# Nanobody substitutions at the interface with a Streptomyces SH3 domain-containing protein

The target was an SH3 domain-containing protein from Streptomyces.

Target sequence: MRMRAKVVTTIAAGLLAAAGMSAPTAAAVGQDTRAPASGQTVTNTWVYTWTSANIRSCASTQCSINYTVPANYELSAICWAHGQWVSQNGVSHDKWVLLGSGSSWIWGGLLKGNQTGNVPNQC

Starting nanobody, numbered sequentially rather than by an antibody scheme: QVQLQESGGGSVQAGGSLRLSCVASGSTSNIRFMDWYRQAPGKQRELVAGIIRSGSTAYGDFVKGRFTISRDNAKNTVYLQMDSLKPEDTAVYYCAAYRKVTDRTYEVYWGHGTQVTVSS

Predicted complex (target, then binder):
């Protein structure tokens, strides 16, 4: 059960905020002390962009862009997976890197280092 | 070991502005960076803005230049200036802080969130 979100995806694993006490309305979510869990340790690889990069909702250039980062931006990476083959700037491969949020992906060709930005483990 | 306190949330009309603050206290010496996230009812939490040690910033695609993140390193505080607010910006806004433990691990800390409500 790995933390993401810049590592907080463990809330998806749900240390469901203990209380379970309030009625489960949308308003209760917004007013509740039910924040994502704090103090969780995350194992990561720090990766760095060499150029401006789109960070996407899945491992494909057809997926929506969650955010964009400039060159030399630092990101927390969890693992890599096969996704869309991309050919850009003389590099061609299908390795995509899952970022700490657990819901954001970058094509490894945008990272300094090897095809996965030196992320060692496959998801 | 780290406590985060958000402030500055509230209700505004569309087109209005709010400024959020997040102050970190406790074992703050190894905080690497701080981010803002938001979560609306029925949606997944999403990055609003991030700032790394160099001062370089990133913004969620939906921001479209309307928000500005800044950090006061001496105070371990990040700010989110939110301008041109829209009803779709209605959400709970969470501050996150990332404390380095080793070169391959960090701890994540979250605030309790502050509600932002933007009415038409």
């Amino acid at each position: 059960m790995r933390m993401r979100a810049k590592v907080v995806t463990t809330i998806a694993a749900g240390l469901l905020a203990a209380a379970g006490m309030s009625a489960p309305t949308a308003a209760a979510v917004g007013q509740d002390t039910r924040a994502p869990a704090s103090g969780q340790t995350v194992t990561n690889t720090w990766v760095y962009t060499w150029t401006s990069a789109n960070i996407r909702s899945c491992a494909s250039t057809q997926c929506s862009i969650n955010y964009t980062v400039p060159a030399n931006y630092e990101l927390s990476a969890i693992c890599w997976a096969h996704g869309q083959w991309v050919s850009q700037n003389g590099v061609s491969h299908d390795k995509w890197v899952l970022l700490g949020s657990g819901s954001s992906w970058i094509w490894g060709g945008l990272l300094k280092g090897n095809q996965t930005g030196n992320v060692p483990n496959q998801c | 070991q780290v406590q985060l306190q958000e402030s500055g949330g509230g209700s505004v009309q569309a087109g209005g502005s709010l400024r959020l603050s997040c102050v970190a206290s406790g074992s703050t010496s190894n905080i690497r960076f701080m981010d803002w996230y938001r979560q609306a009812p029925g949606k997944q939490r999403e990055l609003v803005a991030g700032i790394i040690r160099s001062g370089s910033t990133a913004y969620g695609d939906f921001v479209k230049g309307r928000f500005t993140i800044s950090r006061d390193n001496a105070k371990n505080t990040v700010y989110l200036q939110m301008d041109s607010l829209k009803p779709e910006d209605t959400a709970v806004y969470y501050c996150a802080a990332y404390r380095k433990v080793t070169d391959r691990t960090y701890e994540v800390y979250w605030g309790h969130g502050t509600q932002v409500t933007v009415s038409s």

All structures and binding changes described here are predictions of a computational model, not experimental observations.

## CDR positions around target Y73 and W46

The first variant combined G50→F + Y98→N + Y109→D. In the starting nanobody, G50 in CDR2 grazed target Y73, while in CDR3, Y98 had no stable partner and Y109 lay against target S38 and G39. The variant came out far behind in the prediction, and the model could not place it reliably on the target. Crowding at position 50 or the loss of either tyrosine ring may have been responsible, but the effects could not be separated.

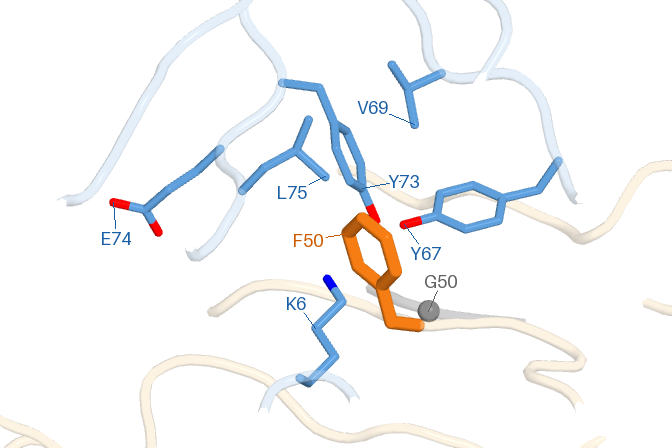
G50→F overlaid on the parent's pose, with the old side chain in gray, the new one in orange and target residues, including Y67, V69 and Y73, in blue. These views use one predicted model apiece and draw its polar contacts as dashes; a bond that most other predictions lack is treated as absent in the text.

D103→F replaced a CDR3 aspartate that made only marginal contact with target W46. This substitution was expected to hurt. The phenylalanine engaged W46 no better, and the nanobody shifted, with its Y106 gaining a hydrogen bond to target N44. The ring probably added hydrophobic surface where there was little to bury it against.

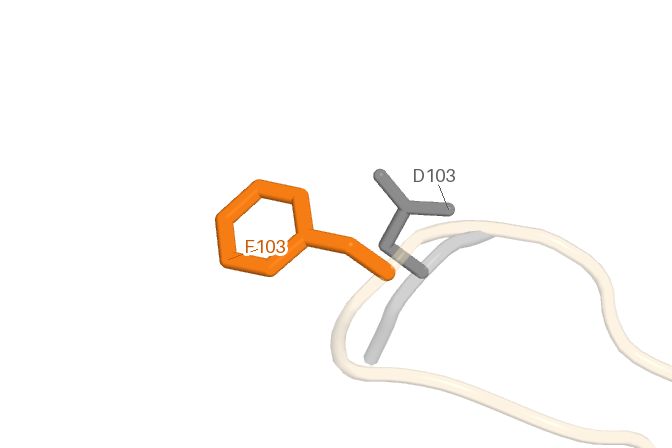
D103→F, with no target residue near enough to be drawn.

R32→Y + I51→Y + I52→K altered CDR1 and CDR2 together. Binder R32 had rested on target W46 and formed a salt bridge with target E74, while binder I52 sat against target Y73, which I51 only brushed. The prediction put this variant far behind the parent sequence, with no dependable binding arrangement. Removing an ion pair while putting a charge into a nonpolar contact was a plausible cause, although no single substitution could be blamed.

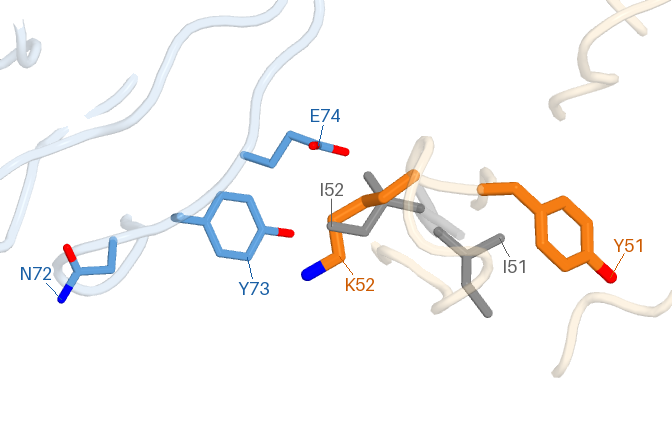
I52→K and I51→Y beside target N72, Y73 and E74.

I52→D changed only the isoleucine lying against target Y73. It was expected to hurt severely, and no reliable complex emerged. Aspartate is short and costly to remove from water, so it was probably a poor replacement for a hydrocarbon side chain next to the tyrosine ring.

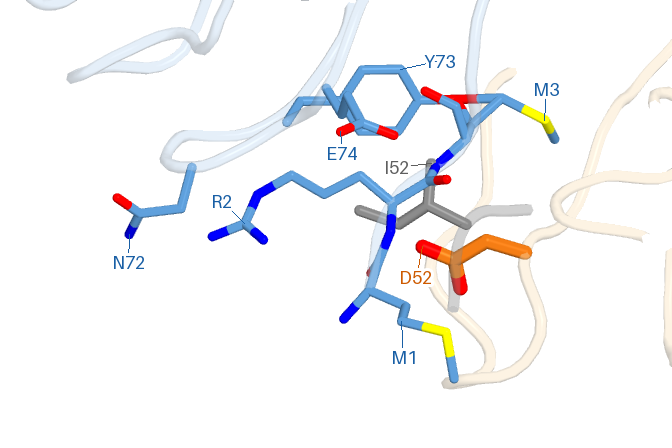
I52→D with target N72, Y73, E74 and the N-terminal residues M1 to M3.

K100→A shortened a CDR3 lysine that had no persistent contact with the target. The variant came out ahead in the prediction and became the parent sequence. Alanine had no steady partner either, but the nanobody moved, and its R32 now lay against target E74 in addition to forming the salt bridge. Any benefit therefore seemed indirect, perhaps through the way the loop settled without a long, charged side chain.

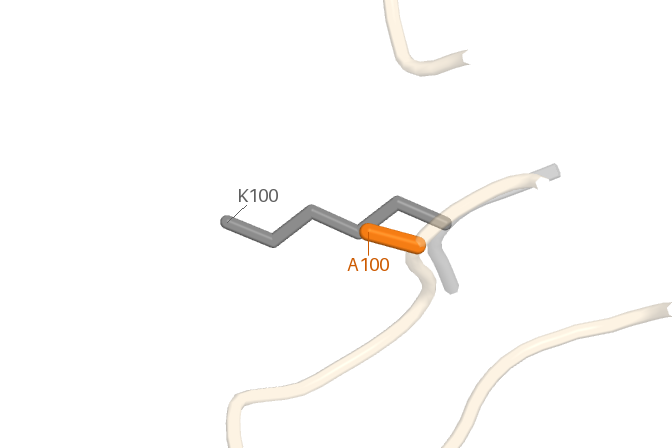
K100→A, with no target residue within drawing range.

## The target's Y73–E74 surface and nearby N44 and W46

A58→V enlarged a CDR2 alanine that nestled against target V69 and Y73. Relative to the parent sequence, now carrying A100, it was expected to hurt substantially. Valine kept the Y73 contact but touched target R2 in place of V69. Close contacts also disappeared between binder R32 and target E74, binder S56 and target Y73, and binder D61 and target I65. The branched side chain may have been too large to let its neighbours sit closely.

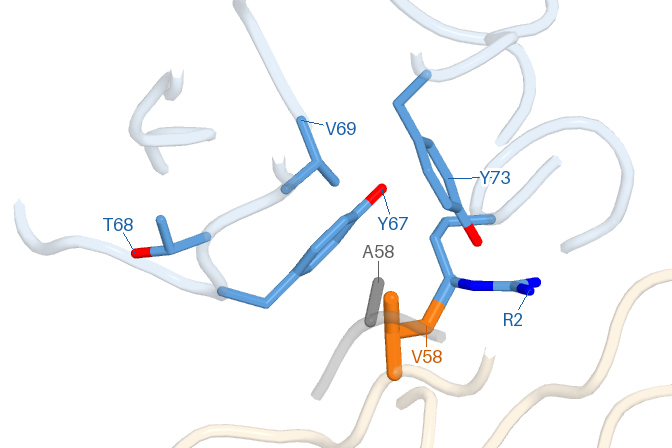
A58→V among target R2, Y67, V69 and Y73.

In CDR1, F33→E exchanged a ring that leaned on target W46 for a carboxylate. The variant fell far behind in the prediction. Glutamate left W46 for target R2 and M3, hydrogen bonding to the M3 backbone. As the nanobody shifted, its V108 and W110 gained contacts around target P36, while its R45 and Y94 lost contacts there. These new interactions apparently did not make up for the loss of a nonpolar partner for W46.

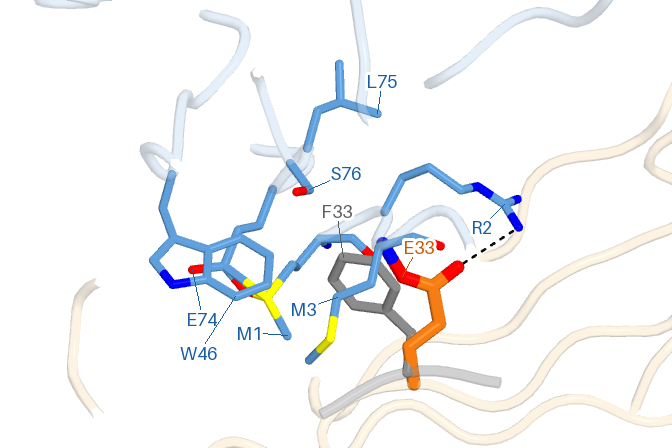
F33→E with target W46, L75, R2 and M3.

R32→Y, this time alone, removed the arginine that contacted target W46 and paired with target E74. It was expected to hurt greatly. Tyrosine stayed against W46 but no longer engaged E74, and binder D61, Y94 and Y109 lost contacts elsewhere. This suggested that covering the tryptophan was not enough without a partner for the acidic residue.

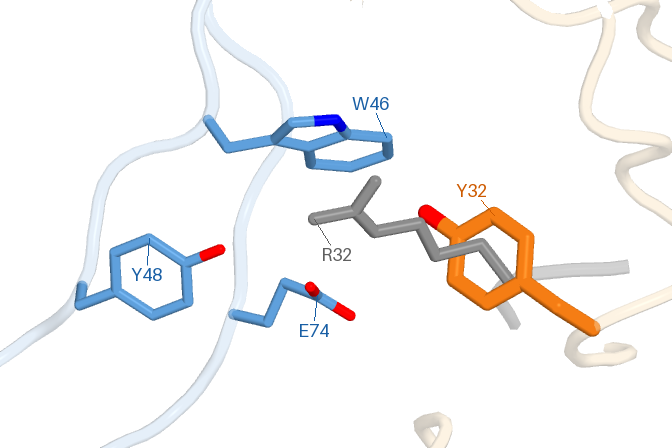
R32→Y facing target W46, Y48 and E74.

R104→T changed a CDR3 residue whose backbone was hydrogen bonded to that of target N44. The variant came out about level in the prediction and was not carried forward. The backbone bond persisted, and framework Q39 gained a hydrogen bond to the backbone of target D32. A contact made through the main chain probably depended little on which of these side chains was present.

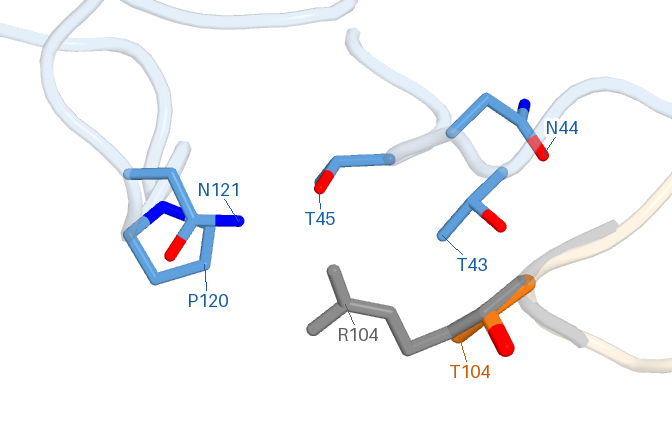
R104→T near target T43, N44, T45 and P120.

A58→S added a hydroxyl to the alanine beside target V69 and Y73. The model placed this variant far behind the parent sequence. Serine retained both neighbours and formed a hydrogen bond to Y73, but the nanobody moved. Its V108 and W110 gained contacts, while its R32, R45 and D61 lost close contact with target E74, P36 and I65, respectively. Together with the valine result, this pointed to a site suited to a side chain both small and nonpolar.

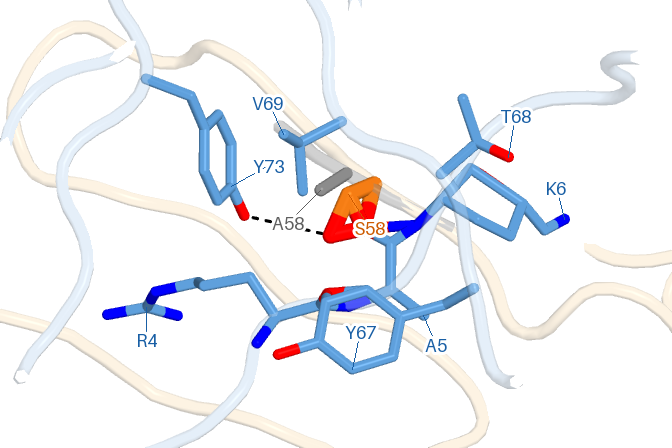
A58→S next to target Y67, T68, V69 and Y73.

R32→H put an imidazole in place of the arginine spanning target W46 and E74. The substitution was expected to hurt, though less than tyrosine had. Histidine touched both residues and made a hydrogen bond to E74 instead of the salt bridge. Being shorter and mostly uncharged, it probably reproduced only part of the arginine interaction.

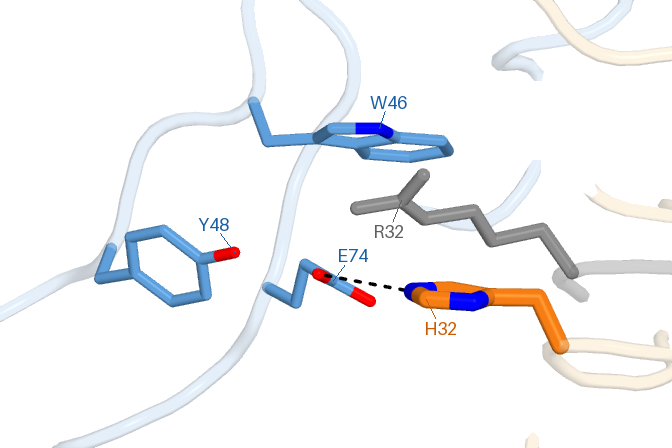
R32→H alongside target W46, Y48 and E74.

I52→F introduced an aromatic ring where isoleucine met target Y73. This variant came out far behind in the prediction, and its position on the target was uncertain. Since aspartate had also fared badly, the site seemed to require both nonpolar character and a shape close to that of isoleucine.

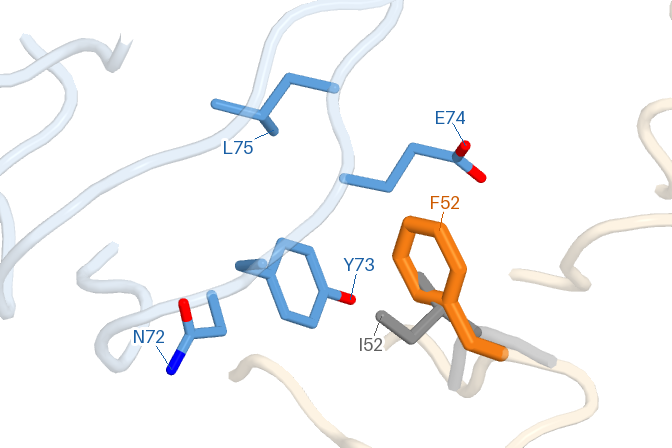
I52→F overlaid on the parent's pose, near target N72, Y73, E74 and L75.

S56→V replaced a small polar CDR2 residue that also adjoined target Y73. It was expected to hurt considerably. Valine kept that contact and reached target P70 as well, so the contacts did not explain the result. One possibility was that branching close to the backbone suited this part of the loop poorly.

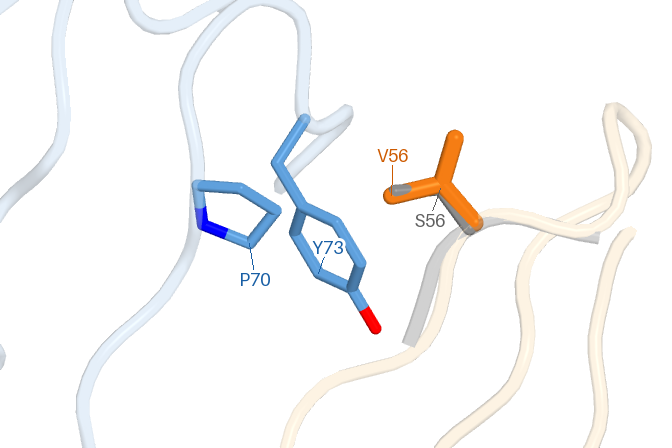
S56→V beside target P70 and Y73.

R32→Q substituted a neutral amide for the arginine that lay on target W46 and formed the salt bridge with target E74. The prediction left it far behind, without a trustworthy docking arrangement. Tyrosine, histidine and glutamine had thus all trailed arginine, consistent with a need for a long, positively charged side chain opposite E74.

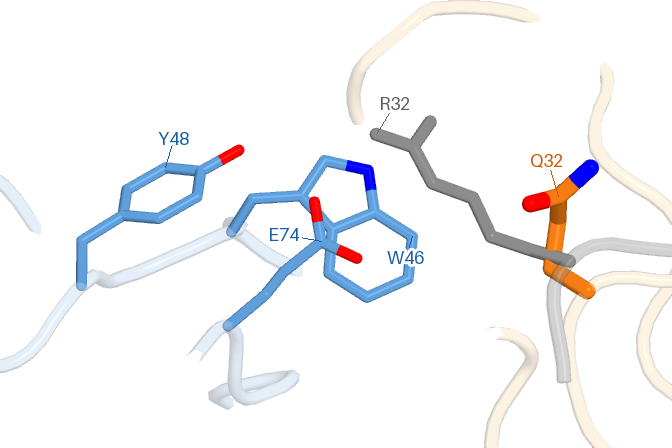
R32→Q with target W46, Y48 and E74.

## The CDR3 strand pairing and the CDR2 edge

Y106→P altered a CDR3 residue that paired through its backbone with target V42. The tyrosine also contacted target V42, N44, W46 and S76, with a hydrogen bond to S76. The substitution was expected to hurt severely, and the model found no convincing complex. Proline lacks an amide hydrogen and restricts the backbone, so it probably disrupted the strand pairing, although this variant alone could not distinguish that from loss of the ring.

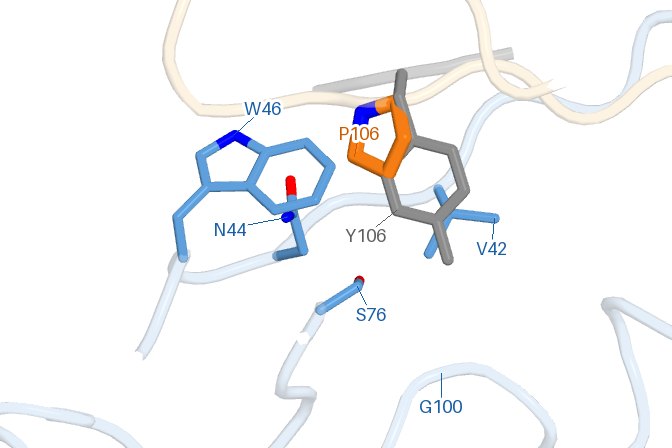
Y106→P overlaid on the parent's pose, with target V42, N44, W46 and S76.

The next variant carried T57→D + E107→R + Y109→F. Binder T57 had only skimmed target P70 and Y73, binder E107 lay loosely along target G39 to T41, and binder Y109 covered target S38 and G39. The combination came out behind in the prediction. D57 remained peripheral, R107 settled against G39 to T41 with a hydrogen bond to T41, and F109 retained only G39. The nanobody also shifted, trading contacts from its R45 and Y94 for others from V108 and W110 near target P36. The cost could not be assigned to any one substitution.

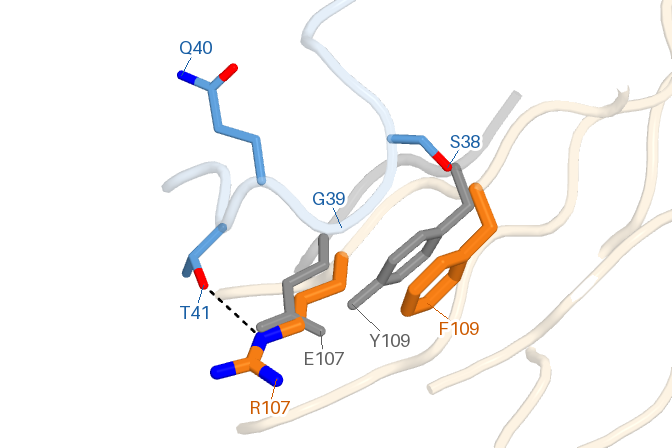
E107→R and Y109→F along target S38, G39, Q40 and T41.

S56→L + Y106→A + E107→T involved the serine next to target Y73, the tyrosine spanning target V42, N44, W46 and S76, and the glutamate loosely following target G39 to T41. This combination came out ahead in the prediction, and all three substitutions joined A100 in the parent sequence.

L56 contacted target P70, N72 and Y73. A106 kept the backbone bond to V42 and still touched N44 and W46, while T107 met G39 and hydrogen bonded to T41. In the shifted complex, binder F33 reached target L75, binder I52 reached target E74, and the backbone of binder G50 bonded to target Y73, although binder R45, D61 and Y94 lost contacts. Alanine, unlike proline, could preserve the strand pairing, and leucine may have offered reach without valine's branching near the backbone. None of the three was tested alone, so the gain belonged to the set.

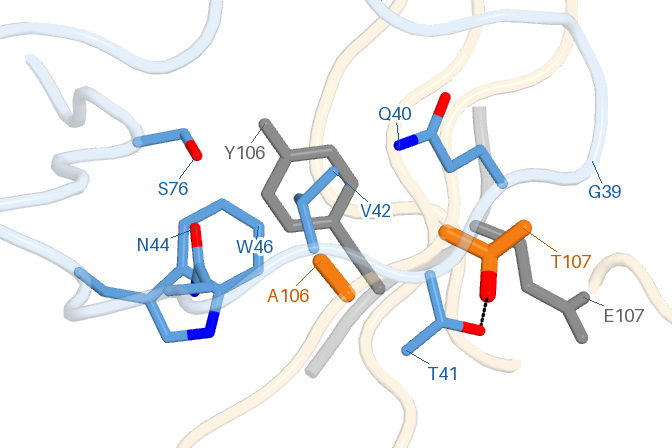
Y106→A and E107→T with target G39, T41, V42, N44 and W46.

## CDR1 against target W46 and L75

F33→I replaced the ring that now contacted target W46, L75 and S76. The substitution was expected to help and was retained. Isoleucine kept W46 and L75 but gave up S76, so added contact did not account for the gain. A more compact side chain may have fitted this arrangement better while preserving the hydrophobic character that glutamate had lacked.

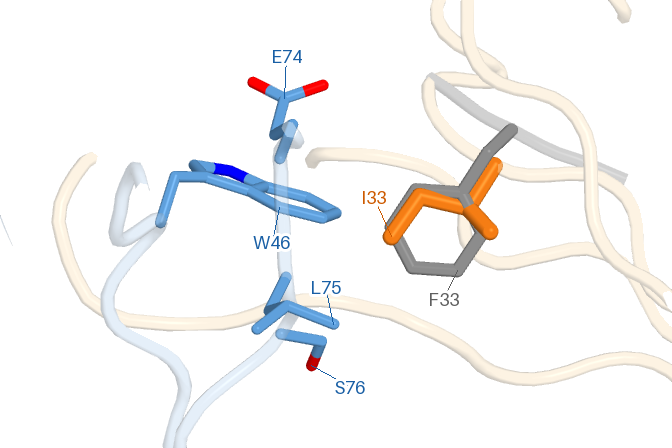
F33→I against target W46, E74, L75 and S76.

## The interface as a whole

The best design carried F33→I + S56→L + K100→A + Y106→A + E107→T. It came out far ahead of the starting nanobody in the prediction, and its interface was modelled with confidence. In this complex, binder Y98 and A100 both contacted target W46, and binder R32 also hydrogen bonded to target Y48.

Final nanobody sequence: QVQLQESGGGSVQAGGSLRLSCVASGSTSNIRIMDWYRQAPGKQRELVAGIIRSGLTAYGDFVKGRFTISRDNAKNTVYLQMDSLKPEDTAVYYCAAYRAVTDRTATVYWGHGTQVTVSS

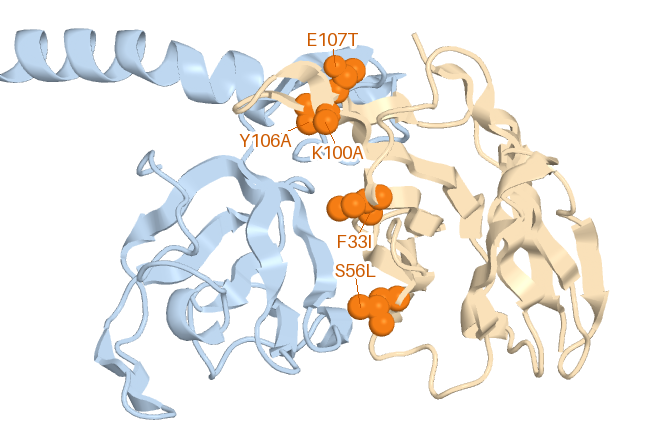
The final complex, with the target in pale blue, the nanobody in pale orange and side chains that differ from the start as orange spheres.

Around target W46, the predictions favored arginine at binder position 32, paired with target E74, and a hydrophobic residue at 33, with isoleucine ahead of phenylalanine. Around target Y73, they favored a closely fitted nonpolar CDR2, with isoleucine at 52, alanine at 58 and, as part of a combination, leucine at 56. Along target G39 to N44, they favored a CDR3 able to pair through the backbone at binder positions 104, 106 and 108. Side chains there seemed more negotiable: threonine was tolerated at 104, and alanine at 106 with threonine at 107 belonged to the favored combination. Nearby, alanine was preferred to lysine at 100.

The predictions argued against losing the positive charge at binder position 32, placing acids at 33 or 52, or using phenylalanine at 52 or 103, valine at 56, a larger or polar residue at 58, or proline at 106. An added contact or hydrogen bond was not by itself a sign of stronger predicted binding, which appeared to depend on the W46 patch, the Y73 patch and the paired strand all fitting at once.